The target, a DUF3299 domain-containing protein from Cyanophyceae, posed a problem of mixed chemistry. Its site spread across strands, loops and part of a helix, interleaving aromatic and aliphatic side chains with polar and charged ones. A binder had to cover nonpolar surface without leaving the polar groups stranded from water.

Target sequence: MVMTLEEAIMKVAQLDPYQNVNIPFTPYITSPSGKVTVEPQMTRGFAFCSICNMVTGDGSITVRHIDGRTVEFHPVLYHYVKVGHPVPVAANRFDGVVSWKYGRRILGEEEKLNNITLLVDIMSDA

Starting minibinder, 72 residues: MKPPLTPKERESARDQMRLVARKIAFYADYAARQGSPGAADYAERNRQILAMLEERVREHGLDPEEEVRRGQ

Predicted structure:
């Protein structure tokens, strides 16, 4: 059965050494199937949750399948999923703050669905 | 002072402070052993993140040091 986006994000977090205290610090972790890798990258800056005011580091999380499919999202997405905040989605870029018109990004329904489907499909093989 | 955090938000903030502290320790040790300017920069960057996170936790009426100890 198809997992939810939230389940997929939490599964990624289990493979991220900067989110899971029970795995060693390495540049990336390969899933149990051997088919999926999770590679966190830290960059400059901060992300703030506009809902609860908490801060996260800026960066990206790259999820790769051995067949070449790749999704990249911002680590603030872990926060949204863990605390139950609405989760913004976009193609290959999960920003920590959803930008709308005048400082926010407006996301189309097809773009949101494609991002959800791709990540869920990749993580179904993890 | 900002509104109180929900239980899940409070738990997440505590976990984040612990994880960032572990990143600081890891990258500082790696930088010292390997002479890596990049690892030293990551350690300093995570110190800045922790300081900001602690400030935000205090804005919500909590003591960051007590929060980290509470879950041990």
């Amino acid at each position: 059965m198809v997992m939810t986006l939230e389940e997929a994000i939490m599964k990624v977090a289990q493979l991220d050494p900067y989110q899971n205290v029970n795995i060693p610090f390495t540049p990336y972790i390969t899933s149990p199937s051997g088919k999926v890798t999770v590679e966190p990258q830290m960059t400059r800056g901060f992300a703030f949750c506009s809902i609860c005011n908490m801060v996260t580091g800026d960066g990206s999380i790259t999820v790769r399948h051995i067949d070449g499919r790749t999704v990249e999202f911002h680590p603030v997405l872990y926060h949204y999923v863990k605390v139950g905040h609405p989760v913004p989605v976009a193609a290959n870029r999960f920003d920590g703050v959803v930008s709308w018109k005048y400082g926010r990004r407006i996301l189309g329904e097809e773009e949101k669905l494609n991002n959800i489907t791709l990540l869920v499909d990749i993580m179904s093989d993890a | 002072m900002k509104p109180p955090l929900t239980p899940k938000e409070r738990e997440s903030a505590r976990d984040q402070m612990r994880l960032v502290a572990r990143k600081i320790a890891f990258y500082a040790d790696y930088a010292a052993r390997q002479g890596s300017p990049g690892a030293a920069d990551y350690a300093e960057r995570n110190r800045q993140i922790l300081a900001m996170l602690e400030e935000r936790v205090r804005e919500h009426g909590l003591d960051p040091e007590e929060e980290v100890r509470r879950g041990q």

All structures and binding effects described here were inferred by computation, and none was observed experimentally. Each step mutated the incumbent, the best design up to that point, and mutations always refer to the binder.

In step 1, mutation by L5V+Q16M was predicted to weaken binding. Binder L5, in the opening loop, had rested against target M54, while Q16 in helix 1 had grazed target V55. The variant could not be placed reliably, which left the cause unclear, and the starting design was retained.

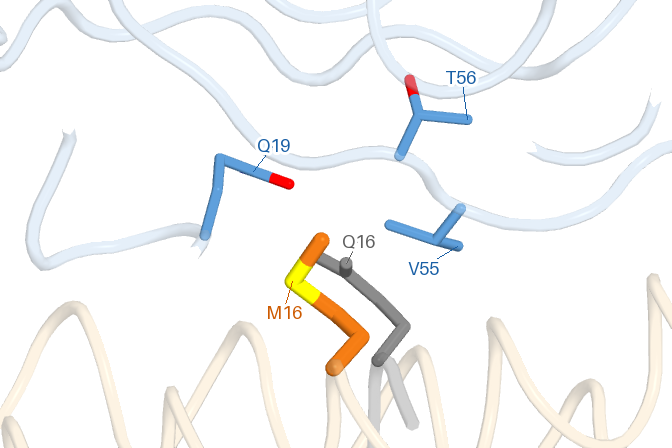
Q16M beside target Q19, V55 and T56, with the old side chain gray, the new one orange and target residues blue. Throughout, dashed lines are the polar contacts of just the one model drawn; the discussion ignores those that don't recur across predictions.

The E9M+M52W variant of step 2 was expected to bind far less tightly and was set aside. Binder E9 had touched target C52, V83 and H85, and M52 in helix 2 had lain against target F46, F48 and V55. Tryptophan may have been too bulky there, although no dependable pose emerged to support this.

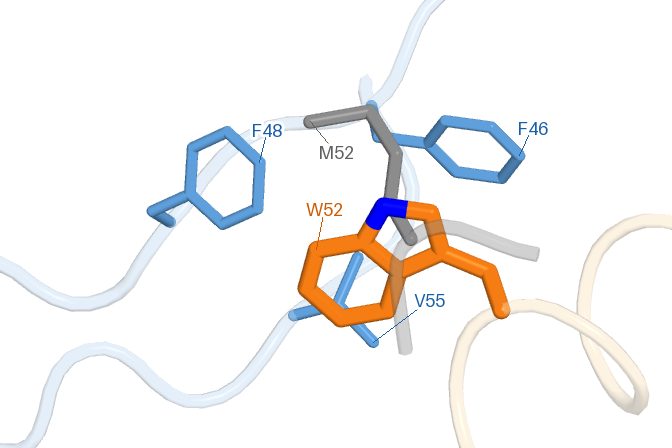
M52W with target F46, F48 and V55.

In step 3, F26L+Q48Y left predicted binding about where it was, and the incumbent stayed. Binder position 26 lost its contact with target F25, while Y48 met target F46 as the glutamine had. Binder Y27 newly reached F25, possibly compensating, although binder R22 left target V21.

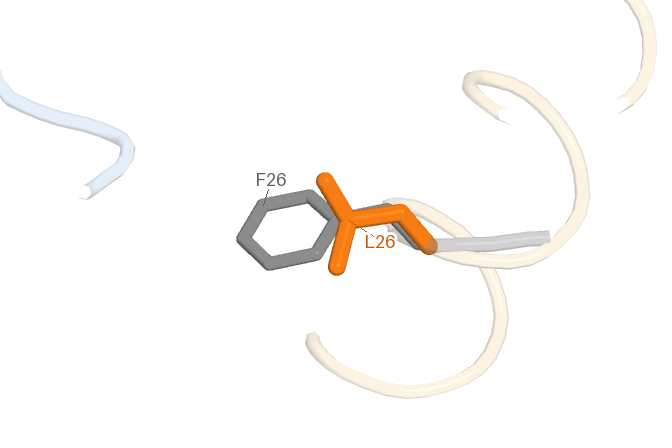
F26L, with the old binder laid onto the new pose and no target residue near enough to draw.

Mutated by R45S+I49L in step 4, the binder was predicted to bind more strongly. In helix 2, S45 gave up a contact with target R44, and L49 added target V55 and T56 to the existing F46 and G57. Separating two arginines and fitting the strands better were both plausible benefits. The pair was carried forward.

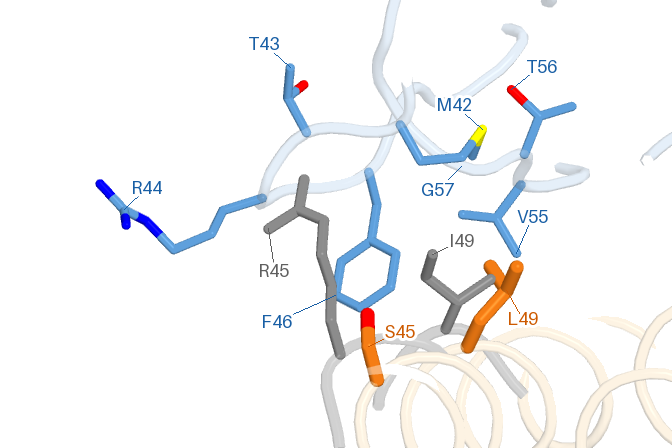
R45S+I49L with target R44, F46, V55, T56 and G57.

Step 5 gave the R56N+E59Y variant, computed to bind less tightly than the incumbent. Binder R56 and E59 had both hydrogen-bonded to target N53, and R56 had also touched target F48. N56 instead met target M54 and the V55 backbone, while Y59 found no lasting partner. This was apparently a poor exchange, and neither mutation was kept.

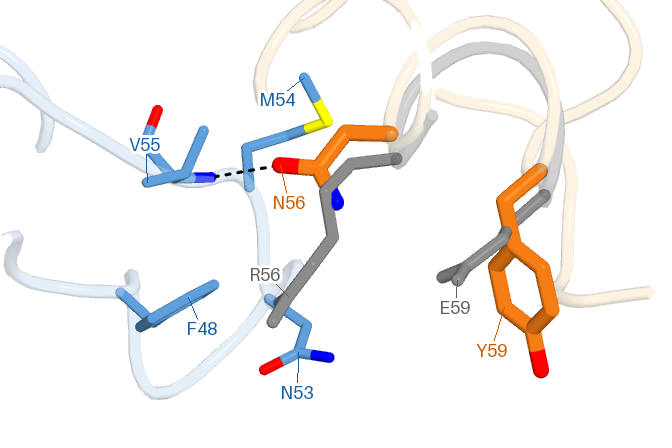
R56N+E59Y with target F48, N53, M54 and V55.

In step 6, E9M+S12Y produced a large favorable shift in predicted binding. In helix 1, S12 had only brushed target H79 and V83, whereas Y12 lay against target M54, H79, K82 and V83. M9 kept target C52 and V83 but lost H85. The ring probably filled space that serine had left open, though the mutations were not tested separately. Both entered the incumbent.

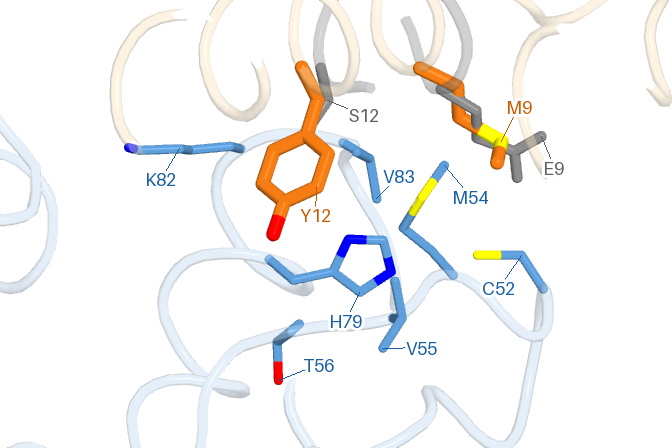
E9M+S12Y with target C52, M54, H79, K82 and V83.

With Y12N+L49A in step 7, the binder was predicted to bind far less strongly. N12 hydrogen-bonded to target H79 but lost M54, and A49 kept target F46 while losing V55 and T56. Shrinking both side chains probably sacrificed more nonpolar burial than a hydrogen bond could repay. The incumbent stood.

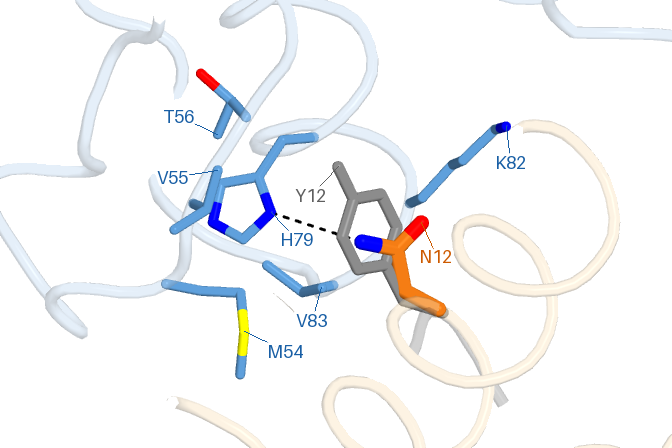
Y12N with target M54, H79, K82 and V83.

The K8M+F26L variant of step 8 was expected to bind much less tightly and was discarded. M8 touched target V83 as the lysine had, and L26 again fell short of target F25. Since F26L had been tolerated in step 3, with another partner mutation and background, the contacts did not explain the size of this loss.

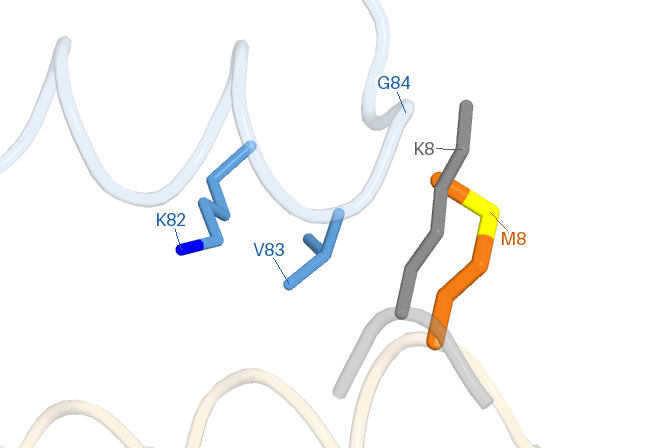
K8M with target K82, V83 and G84.

In step 9, F26A+L53S shifted modelled binding sharply for the worse. A26 lost target F25, S53 scarcely reached target V55, and binder R22 lost both F25 and its hydrogen bonds to the target backbone at P17 and I23. Removing a large hydrophobic group from each helix likely loosened both patches. The pair was dropped.

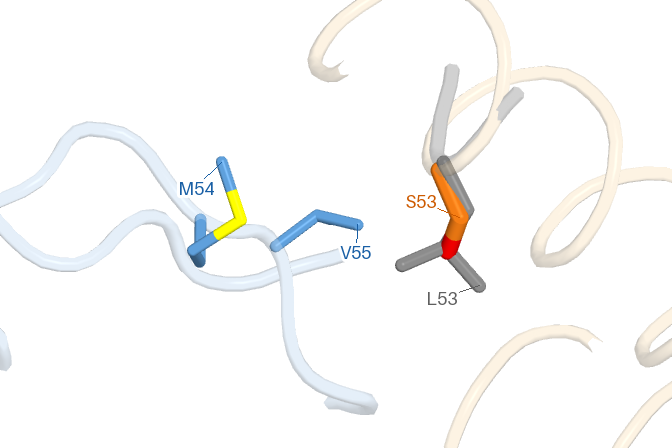
L53S with target M54 and V55.

Mutation by Y12Q+L53I in step 10 was predicted to weaken binding, so the incumbent remained. I53 preserved the contact with target V55. Q12 hydrogen-bonded to target H79 and still met K82 and V83, but no longer M54, suggesting again that an amide could not replace the ring.

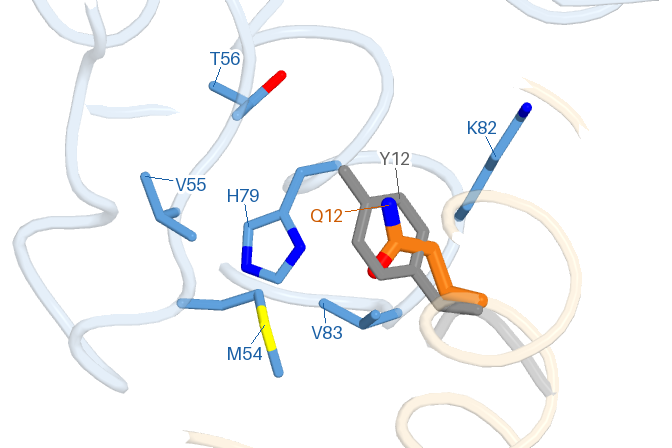
Y12Q with target M54, H79, K82 and V83.

Step 11 gave the L19R+R56G variant, computed to bind less tightly. Binder L19 had covered target Q19, N20 and V21, whereas R19 kept only Q19 and brought its positive charge near target K82. G56 abandoned target M54 and the N53 backbone. Repulsion, lost contact and glycine's low helix propensity could each have contributed, and neither mutation was retained.

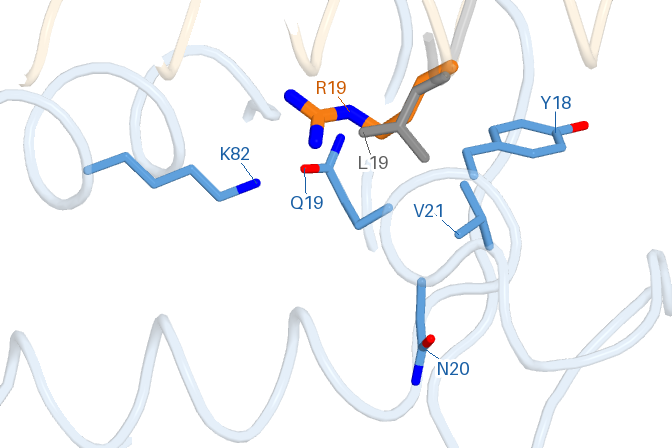
L19R with target Q19, N20, V21 and K82.

Placed in the incumbent at step 12, K23I+R56L shifted predicted binding favorably. I23 kept target Y18 and added F25, while L56 stayed on target M54 without the hydrogen bond to the N53 backbone. Binder Y42 also gained target Y18. Nonpolar side chains seemed to suit these hydrophobic neighbors better than cations did, and both were carried forward.

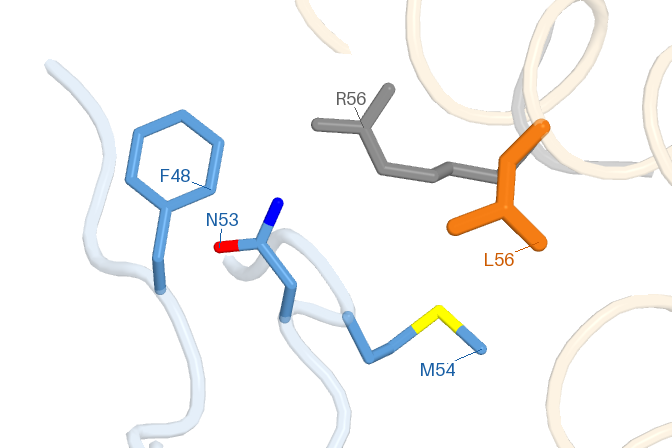
R56L with target F48, N53 and M54.

With Y12H+Y42K in step 13, the binder was predicted to bind far less strongly. H12 retained the tyrosine's partners, but K42 in helix 2 lost target Y18, M42 and T43, and binder Y27 no longer lay against Y18. The contacts pointed toward position 42, without excluding a cost from histidine. The incumbent was unchanged.

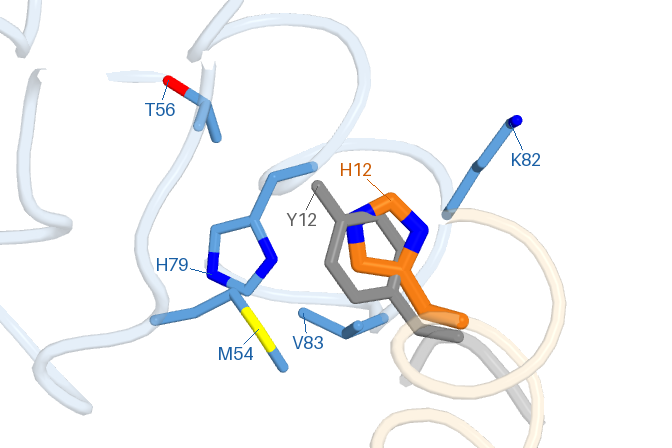
Y12H with target M54, H79, K82 and V83.

The L19F+Y42Q variant of step 14 was expected to bind much less tightly and was set aside. F19 extended beyond target Q19 to Y18 and V21, whereas Q42 kept only a glancing contact with target M42. Any benefit from the new ring was apparently outweighed by losing the one at binder position 42, though F19 might itself have crowded the loop.

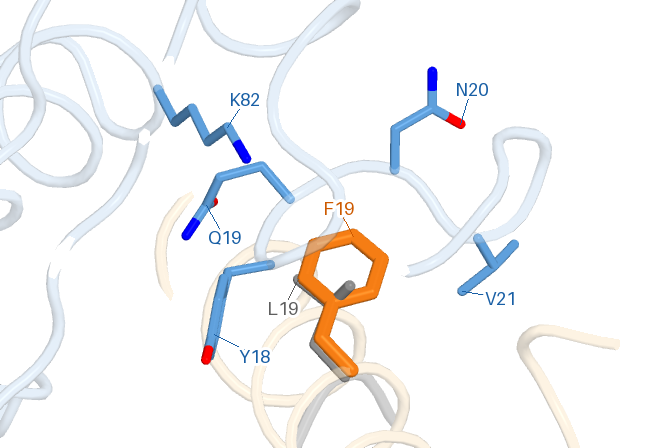
L19F with target Y18, Q19, N20 and V21.

In step 15, M9E+D41A left computed binding essentially unchanged and was not adopted. E9 kept target C52 and V83, trading M54 for a hydrogen bond to H85. Binder position 41 remained at the fringe of target R44. Tolerance of this reversion suggested that Y12 had supplied most of the gain in step 6.

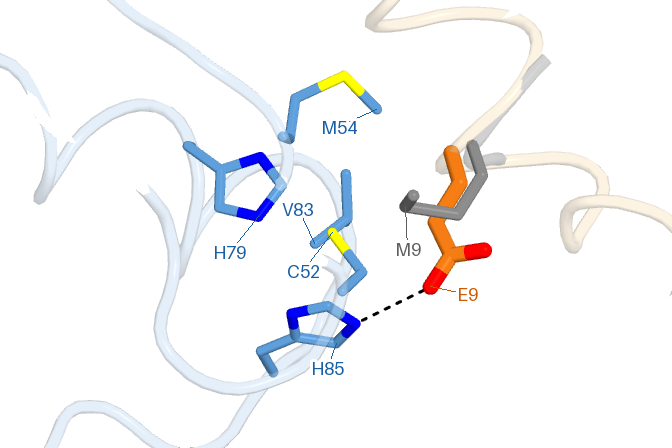
M9E with target C52, M54, V83 and H85.

Mutated by A13E+Y42Q in step 16, the binder was predicted to bind far more weakly, and the incumbent stayed. The pair put a charge where binder A13 had skimmed target M54, and removed the ring that had met target Y18, M42 and T43. Either could have been costly, but the modelled complex was too uncertain to interpret.

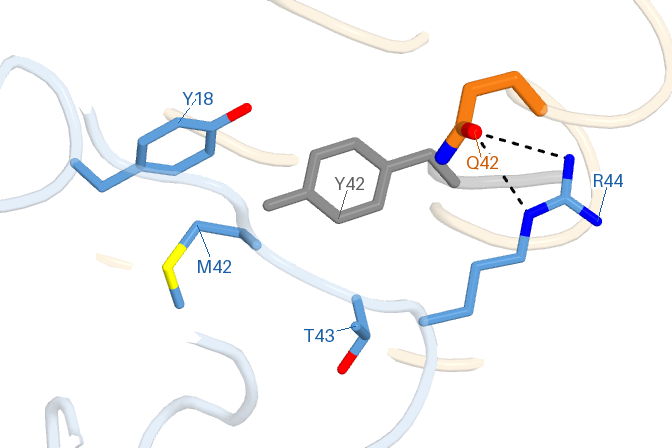
Y42Q with target Y18, M42, T43 and R44.

Step 17 gave the Y12Q+Y42F variant, computed to bind less tightly. F42 preserved the contacts with target Y18, M42 and T43, while Q12 again exchanged target M54 for a hydrogen bond to H79. The resemblance to step 10 implicated Y12Q and hinted that the ring at binder position 42 mattered more than its hydroxyl. Neither was kept.

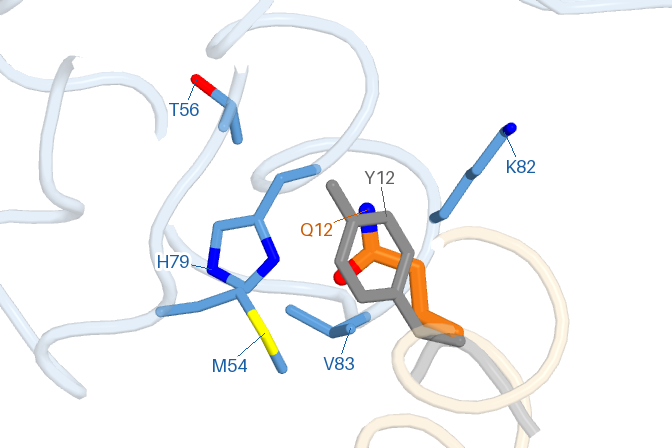
Y12Q with target M54, T56, H79, K82 and V83.

In step 18, R22Y+Q48W shifted predicted binding unfavorably and was rejected. Y22 still lay against target V21 and F25 but lacked the arginine's hydrogen bonds to the target backbone at P17 and I23. W48 reached nothing beyond target F46. The lost bonds offered the likeliest explanation, since a guanidinium group can bridge backbone carbonyls.

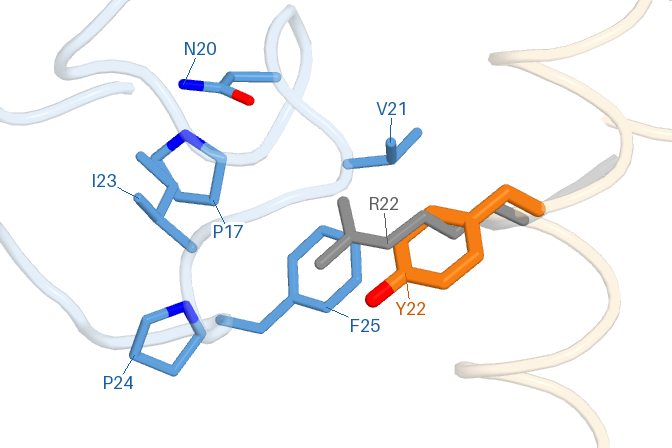
R22Y with target P17, V21, I23 and F25.

With M9R+L53A in step 19, the binder was predicted to bind far less strongly. Binder M9 had met target C52, M54 and V83, and binder L53 had covered target V55. A cation at one hydrophobic patch and a gap at another were plausible liabilities, but no trustworthy pose was obtained. The variant was discarded.

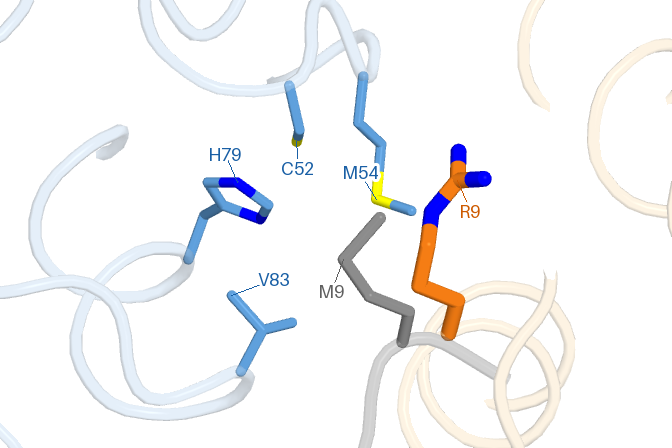
M9R with target C52, M54, H79 and V83.

The best design overall was the incumbent from step 12, carrying E9M+S12Y+K23I+R45S+I49L+R56L. It was predicted to bind far better than the start, with a confidently modelled interface.

Final sequence: MKPPLTPKMREYARDQMRLVARIIAFYADYAARQGSPGAADYAESNRQLLAMLEELVREHGLDPEEEVRRGQ

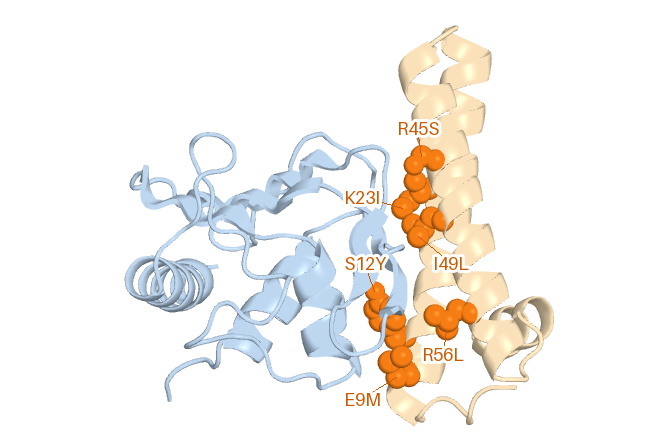
The whole final complex, with the target pale blue, the binder pale orange and side chains that differ from the start as orange spheres.

The predictions favored broad nonpolar coverage by both helices, although paired mutations left individual assignments tentative. In binder helix 1, they favored tyrosine at 12 against target M54, H79, K82 and V83, arginine at 22 to bond with the target loop backbone, and isoleucine at 23 with phenylalanine at 26 around target F25. In helix 2, they favored an aromatic ring at 42 against target Y18, M42 and T43, a small neutral residue at 45 beside target R44, and binder L49, M52, L53 and L56 along the strands bearing target F46, F48, M54 and V55. Binder position 9 accepted methionine or glutamate. The predictions disfavored variants with smaller polar residues at 12, nonaromatic ones at 42, truncations at 49 or 53, tryptophan at 52, or a positive charge at 19 near target K82.